Client: Which surface does my nanobody cover on its target, a helix-turn-helix transcriptional regulator from Actinomycetes?

The target is: MESLGTRAGLSRAAFARRFASVVGEPPLTYLTNWRTATAARLLHRSPAPLSTIAQHTGYTSEFAFAEAFKRHFGSPPGAYRKQLRTAADEPAADEPGASNGR

The starting nanobody is: QVQLQESGGGLVQPGGSLRLSCAASGTILSTYLSGWYRQAPGKERELVASIGPGGFTNYAESVEGRFTISRDNVKNTLYLQMNSLKPEDTAMYYCRDFNTKSWGQGTQVTVSS

Structure prediction before any mutation:
């Protein structure tokens, strides 16, 4: 059956348009948004290793995950996690004598 | 010099809504990560929501589904729409620009019946 001719089913473009009309964005964009949002949530809410987060969000490697994450959030996932967790409290300054509490 | 100015806080009843604004100068918020933090009395400052340069968002579990972070790139302004407010949302809310590591002065939100 399939070897007798070209699979002329719904094209990727036609599928993407129909998906976007229902979901509000193309399928590949939706998947990337979901992976990235899920990863950011896990980085924020859990101590899970980067490799575990990469696997959970469907990346084949921690490297692929890190590159995609940096593209979307502007920093590598490890730096993102550190920034989120410590941004409320600045890292120790080189000269801590200048106190805002004074 | 970077300046972040929060506004829009106030006193509101439970179930009410507020929209916080953070007008930025000396930095372009759309080029990097930005976010809202809050600090309740006696507690550590915590991330409420963040938005990346591509518009990707992240929320604290306690506010997900109720709060929405957004950014107006023309006005260079970060927003936090807060719906279905609860007493535990009472805190000082701070805007943060992660590129310059800058904070605003904060705006108080008080949810009290």
């Amino acid at each position: 059956m399939e070897s007798l001719g070209t699979r002329a089913g719904l094209s990727r473009a036609a599928f993407a348009r129909r998906f976007a009309s229902v979901v509000g964005e193309p399928p590949l964009t939706y998947l990337t948004n979901w992976r990235t949002a899920t990863a950011a949530r896990l980085l924020h809410r859990s101590p899970a290793p980067l490799s575990t987060i990469a696997q959970h969000t469907g990346y084949t490697s921690e490297f692929a995950f890190a590159e995609a994450f940096k593209r979307h959030f502007g920093s590598p996932p490890g730096a993102y996690r550190k920034q989120l967790r410590t941004a409320a409290d600045e890292p120790a300054a080189d000269e801590p004598g200048a106190s805002n509490g004074r | 010099q970077v300046q972040l100015q929060e506004s829009g806080g106030g006193l509101v009843q439970p179930g009410g809504s507020l929209r916080l604004s953070c007008a930025a100068s000396g930095t372009i918020l759309s080029t990097y990560l930005s976010g809202w933090y809050r600090q309740a009395p006696g507690k550590e400052r915590e991330l409420v929501a963040s938005i990346g340069p591509g518009g990707f968002t992240n929320y604290a579990e306690s506010v997900e589904g109720r709060f929405t972070i957004s950014r107006d790139n023309v006005k260079n302004t970060l927003y936090l729409q807060m719906n279905s407010l609860k007493p535990e949302d009472t805190a000082m809310y701070y805007c943060r620009d992660f590129n310059t590591k800058s904070w605003g002065q904060g705006t108080q939100v008080t949810v009290s019946s």

Consultant: It covers a mostly helical surface, including the target's Phe73, Tyr80, Leu84 and Ala87 and the charged Arg41, Arg45 and Glu90. Numbering is sequential along each chain, without an antibody scheme. All structures and outcomes here are computed, not measured.

Client: Would the F98M mutant outcompete the starting design for the target?

Consultant: No, it is predicted to lose. Phe98 in CDR3 rests against the target's Gln83, Leu84 and Ala87. Flexible methionine may replace that flat ring poorly, though the mutant cannot be placed reliably. Phe98 stays.

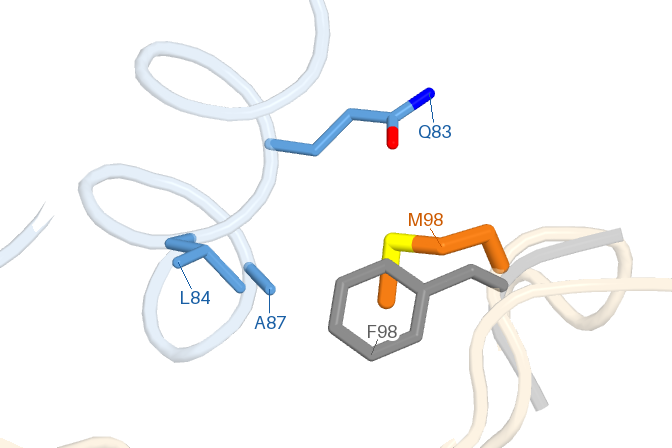
F98M laid onto the earlier pose, with the old side chain gray, the new one orange, and target Gln83, Leu84 and Ala87 blue. Here and below, any dashes link polar atoms that lie close in one sampled model; some don't hold up in repeat predictions, and the text doesn't count them.

Client: Does T57P reduce binding to the target?

Consultant: No, it increases predicted binding, and Pro57 is kept. Thr57 in CDR2 only grazes the target's Phe73, and proline makes no lasting contact, so contacts do not explain the gain. Proline may hold the backbone in a useful shape.

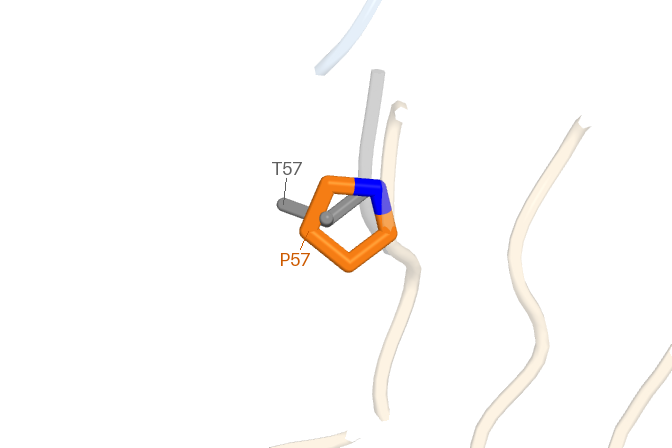
T57P, with no target residue near enough to draw.

Client: Is the effect of S50I on affinity positive, negative, or null?

Consultant: Strongly positive in the predictions, so Ile50 joins Pro57. Ser50 in CDR2 hydrogen-bonds to the target's Tyr80, whereas isoleucine packs against both Tyr80 and Leu84. Covering these hydrophobic side chains probably outweighs the lost bond. Nearby, the binder's Asn58 trades a hydrogen bond to target His44 for one to the backbone of target Ala40.

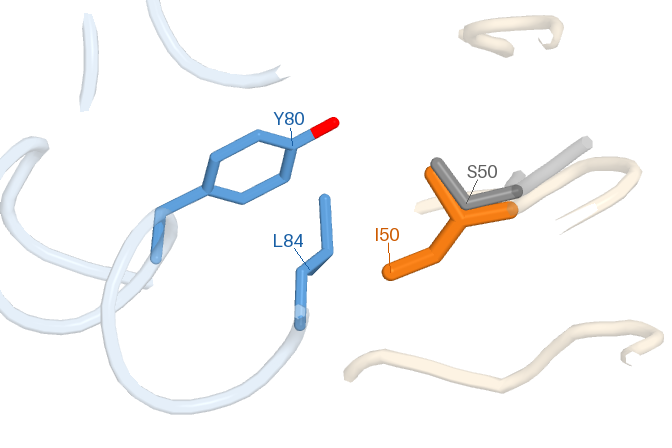
S50I beside target Tyr80 and Leu84.

Client: What do you predict for complex formation with G52F?

Consultant: It is predicted to be strongly disfavoured, so Gly52 stays. This CDR2 glycine just brushes the target's Phe73, and the mutant has no dependable bound structure. There may be no room for a ring, or the loop may need glycine's flexibility.

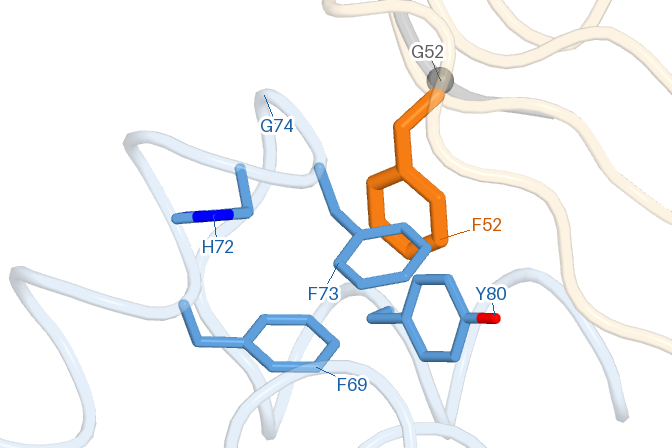
G52F laid onto the earlier pose, among target Phe69, His72, Phe73, Gly74 and Tyr80.

Client: Would L33F+N58D+Y59E outcompete the best design so far?

Consultant: No, it is expected to lose by a wide margin and is dropped. Beforehand, Leu33 in CDR1 touches target Tyr80. In CDR2, Asn58 hydrogen-bonds to that tyrosine and the target's Ala40 backbone, and the Tyr59 backbone bonds to target Arg45. The mutant's contacts are uncertain, and no single edit can be blamed.

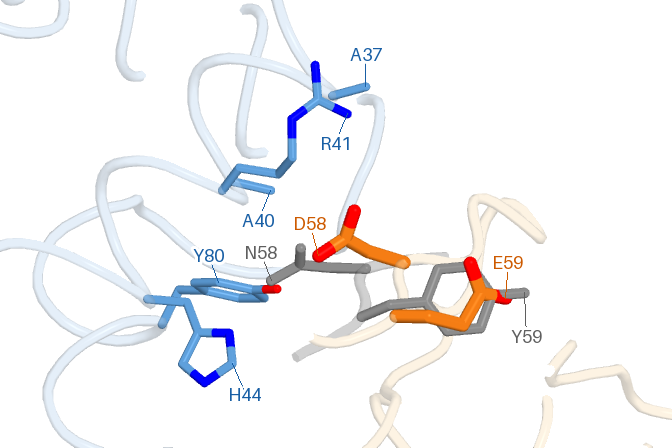
N58D and Y59E laid onto the earlier pose, near target Ala40, Arg41, His44 and Tyr80.

Client: Does L33F+P53A+Y59I reduce binding?

Consultant: Yes, predicted binding falls, and none of these is kept. The binder's Phe33 retains target Tyr80 and also reaches Phe73, Ser75 and Gln83. In CDR2, Ala53 exchanges proline's packing against target Phe73 and Gly74 for backbone hydrogen bonds to His72 and Phe73, while Ile59 preserves its backbone bond. The binder's Glu64 loses its salt bridge to target Arg41. The losses may outweigh the additions, but the edits cannot be separated.

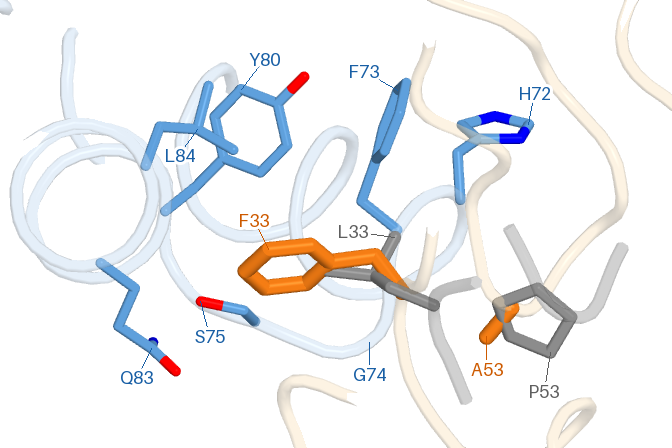
L33F and P53A with target His72, Phe73, Gly74, Ser75, Tyr80 and Gln83.

Client: Is the effect of F98V on affinity positive, negative, or null?

Consultant: Strongly negative, as modelled, so Phe98 remains. Its ring lies against the target's Gln83 and Leu84, and the valine mutant finds no convincing pose. Both valine and methionine are hydrophobic, which suggests that shape and reach matter here too.

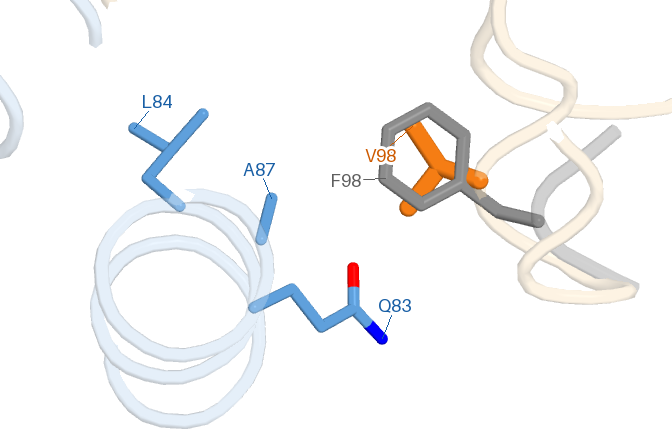
F98V beside target Gln83, Leu84 and Ala87.

Client: How should R96Y affect complex formation?

Consultant: It is predicted to leave it about unchanged, so Arg96 stays. This CDR3 arginine forms a salt bridge with the target's Glu90, while tyrosine leans on target Ala87 instead. One interaction may compensate for the other.

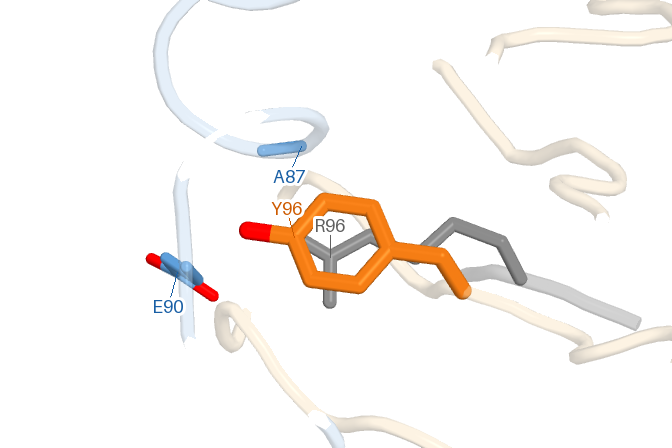
R96Y with target Ala87 and Glu90.

Client: Would Y59T outcompete the best design so far?

Consultant: Plausibly not; they look evenly matched in the predictions, and Tyr59 is retained. Both residues hydrogen-bond to the target's Arg45 through their own backbone, which probably makes the side chain unimportant.

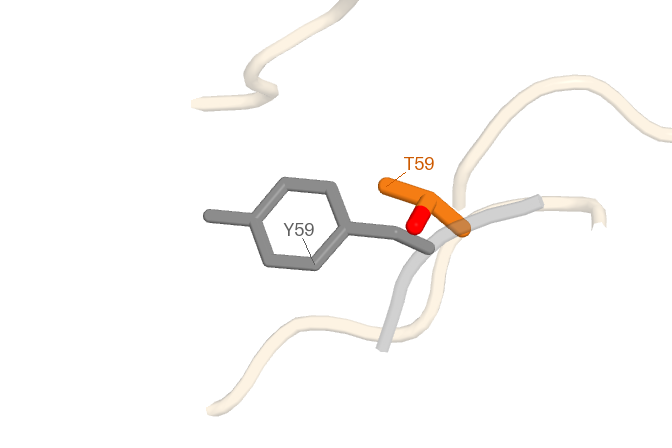
Y59T, with no target residue close enough to show.

Client: Does I28T+G54N+N99K reduce binding?

Consultant: No, predicted binding increases, and all three edits carry forward. Gly54 in CDR2 hardly meets the target's His72, whereas Asn54 hydrogen-bonds to the backbone of target Arg71. Positions 28 in CDR1 and 99 in CDR3 have no persistent target contact before or after. The new bond is a plausible explanation, but this mutant does not isolate it.

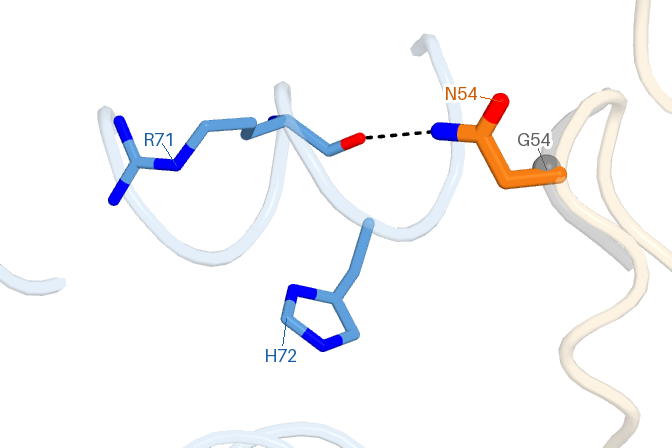
G54N beside target Arg71 and His72.

Client: Is the effect of I50S+N54G+P57T on affinity positive, negative, or null?

Consultant: The computed effect is strongly negative, so these reversions are discarded. The binder's Ser50 swaps packing against target Tyr80 and Leu84 for a hydrogen bond to Tyr80, and its Gly54 gives up the bond to target Arg71. Binder position 57 only skims target Phe73 either way. Earlier gains seem to be undone together, in unknown shares.

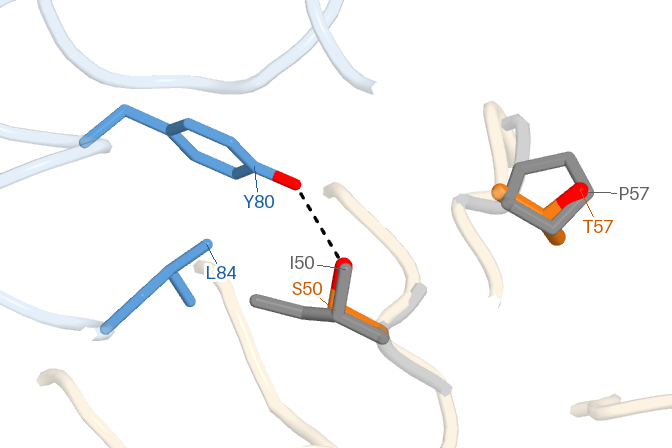
I50S and P57T with target Tyr80 and Leu84.

Client: What is the outlook for complex formation with Y59E alone?

Consultant: It is predicted to be essentially unaffected, and Tyr59 stays. The backbone hydrogen bond moves from target Arg45 to Arg41, and the neighbouring binder Asn58 changes partners. This suggests that the loss with L33F+N58D+Y59E comes from the other edits or the combination, although the parent design differs.

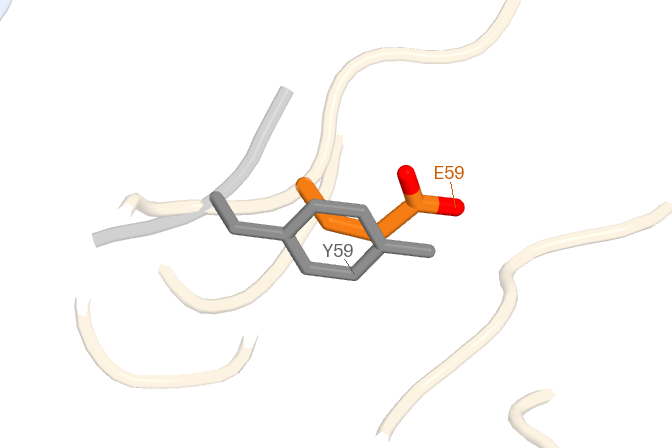
Y59E, with no target residue within drawing range.

Client: Would Y32K outcompete the best design so far?

Consultant: No, it is predicted to lose, so Tyr32 stays. This CDR1 tyrosine lies against the target's Ser75 and Gln83 and hydrogen-bonds to Gln83. Lysine merely grazes target Gly74, probably because a flexible, charged chain cannot reproduce the ring's fit.

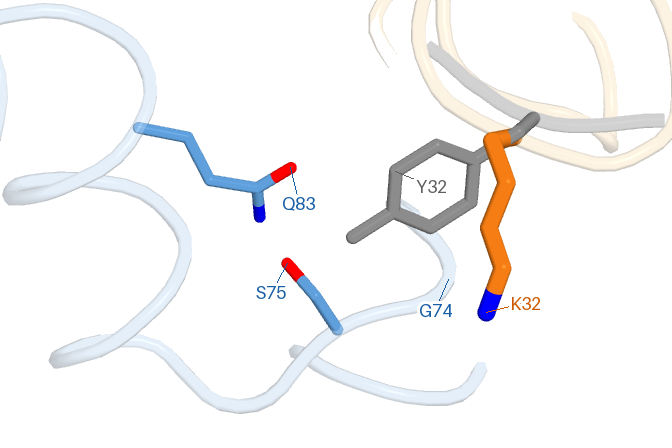
Y32K near target Gly74, Ser75 and Gln83.

Client: Does Y32R reduce binding?

Consultant: Yes, it reduces predicted binding and is also dropped. Arginine has a flat end group that can donate hydrogen bonds, yet it too loses the target's Ser75 and Gln83 and scarcely reaches Gly74. Either the missing ring or the added positive charge could explain both results.

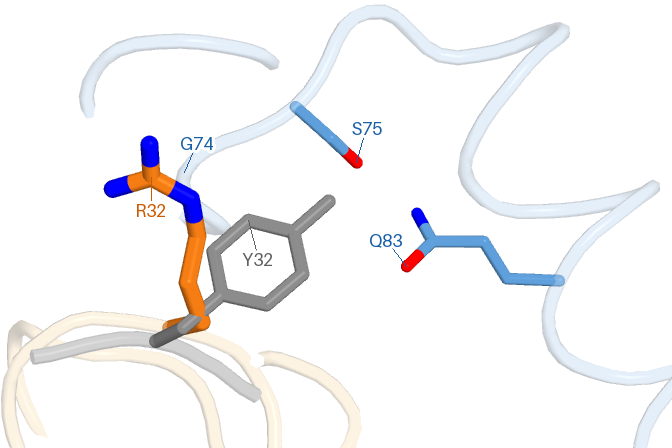
Y32R near target Gly74, Ser75 and Gln83.

Client: Is the effect of G52W+N54V+F98W on affinity positive, negative, or null?

Consultant: Strongly negative by prediction, and nothing is kept. There is no trustworthy pose, so explanations are tentative. The binder's Trp52 adds bulk near target Phe73, its Val54 lacks an amide to bond with target Arg71, and its Trp98 enlarges the ring facing target Gln83 and Leu84. Any of these could contribute.

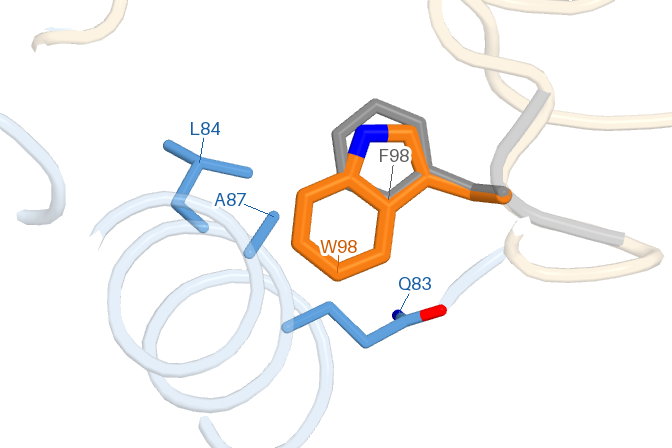
F98W laid onto the earlier pose, beside target Gln83, Leu84 and Ala87.

Client: What do you predict for complex formation with I50L+N58D+F98T?

Consultant: It is predicted to be heavily disfavoured, so the best design so far stands. The edits alter two binder side chains that cover target Leu84, and replace the amide that bonds to target Ala40 and Tyr80. Charged aspartate cannot donate a side-chain hydrogen bond to a backbone carbonyl, which may matter, but the new contacts are unresolved and the cause stays open.

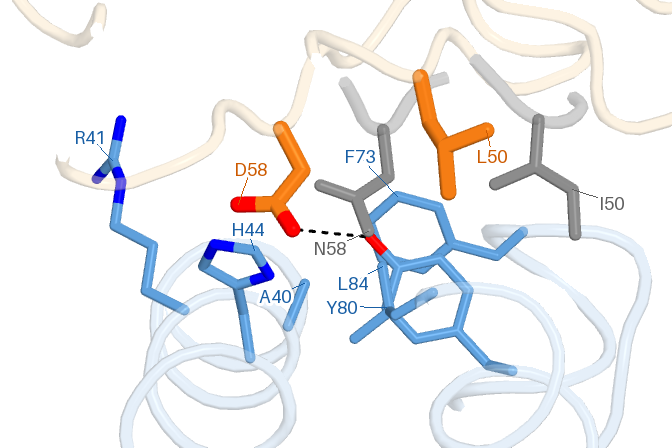
N58D and I50L among target Ala40, Arg41, His44, Phe73, Tyr80 and Leu84.

Client: Would I50S alone outcompete the best design so far?

Consultant: No, it is expected to lose heavily, and Ile50 stays. Serine regains its hydrogen bond to target Tyr80 but gives up the packing against Tyr80 and Leu84, while the binder's Asn58 bonds to target His44 again instead of Ala40. This mirrors S50I and shows that this one reversion is enough for a large predicted loss.

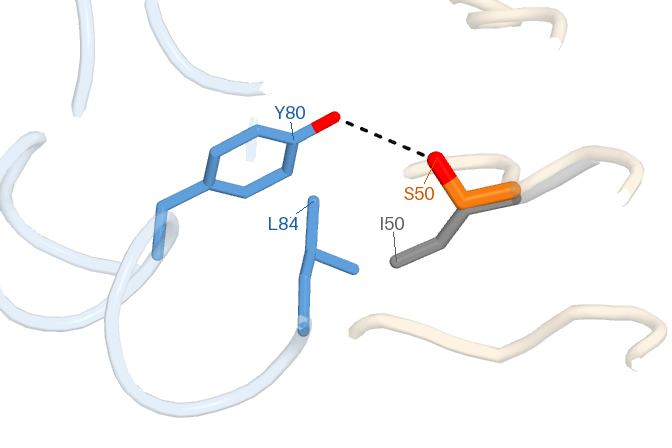
I50S beside target Tyr80 and Leu84.

Client: Does Y59L reduce binding?

Consultant: No, predicted binding holds, and Tyr59 stays. Leucine keeps the backbone hydrogen bond to the target's Arg45. With threonine and glutamate also tolerated, this position seems to contribute mainly through its backbone.

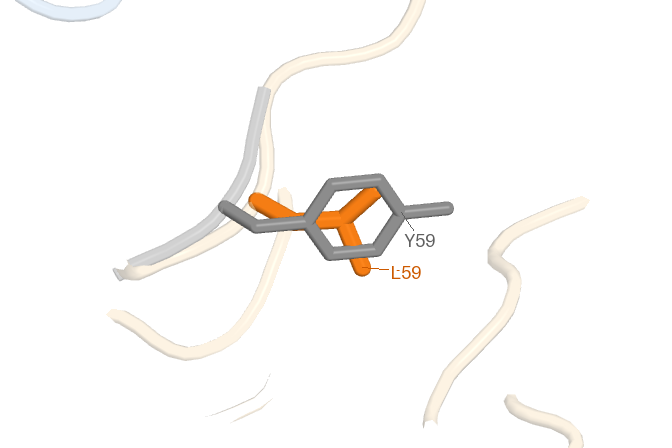
Y59L, with no target residue near enough to appear.

Client: Which design is best overall?

Consultant: The one carrying I28T+S50I+G54N+T57P+N99K. It is predicted to bind far better than the start, with moderate confidence in the modelled interface.

Its sequence is: QVQLQESGGGLVQPGGSLRLSCAASGTTLSTYLSGWYRQAPGKERELVAIIGPNGFPNYAESVEGRFTISRDNVKNTLYLQMNSLKPEDTAMYYCRDFKTKSWGQGTQVTVSS

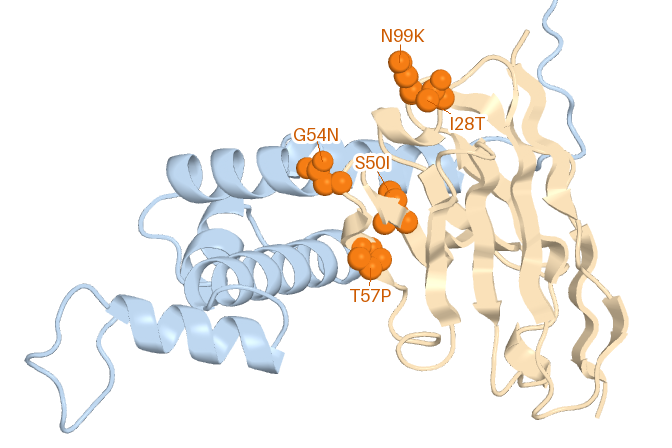
The whole final complex, with the target pale blue, the binder pale orange and side chains that differ from the start as orange spheres.

Client: What does this target want from a binder?

Consultant: The predictions favour hydrophobic cover over the target's Tyr80 and Leu84. On the binder, that means isoleucine at 50, the clearest result, and phenylalanine at 98, along with tyrosine at 32 against target Ser75 and Gln83. In CDR2 they favour glycine at 52 and proline at 57. Asparagines at 54 and 58 supply hydrogen bonds to the target's backbone, though their support comes only from combined edits.

The binder's Phe56 and its framework residues Tyr37, Leu47, Glu64 and Trp103 also line the modelled interface, but alternatives are untested. Binder position 59 accepts varied side chains, and 96 takes arginine or tyrosine. The predictions argue against serine at 50, bulk at 52, lysine or arginine at 32, and methionine or valine at 98.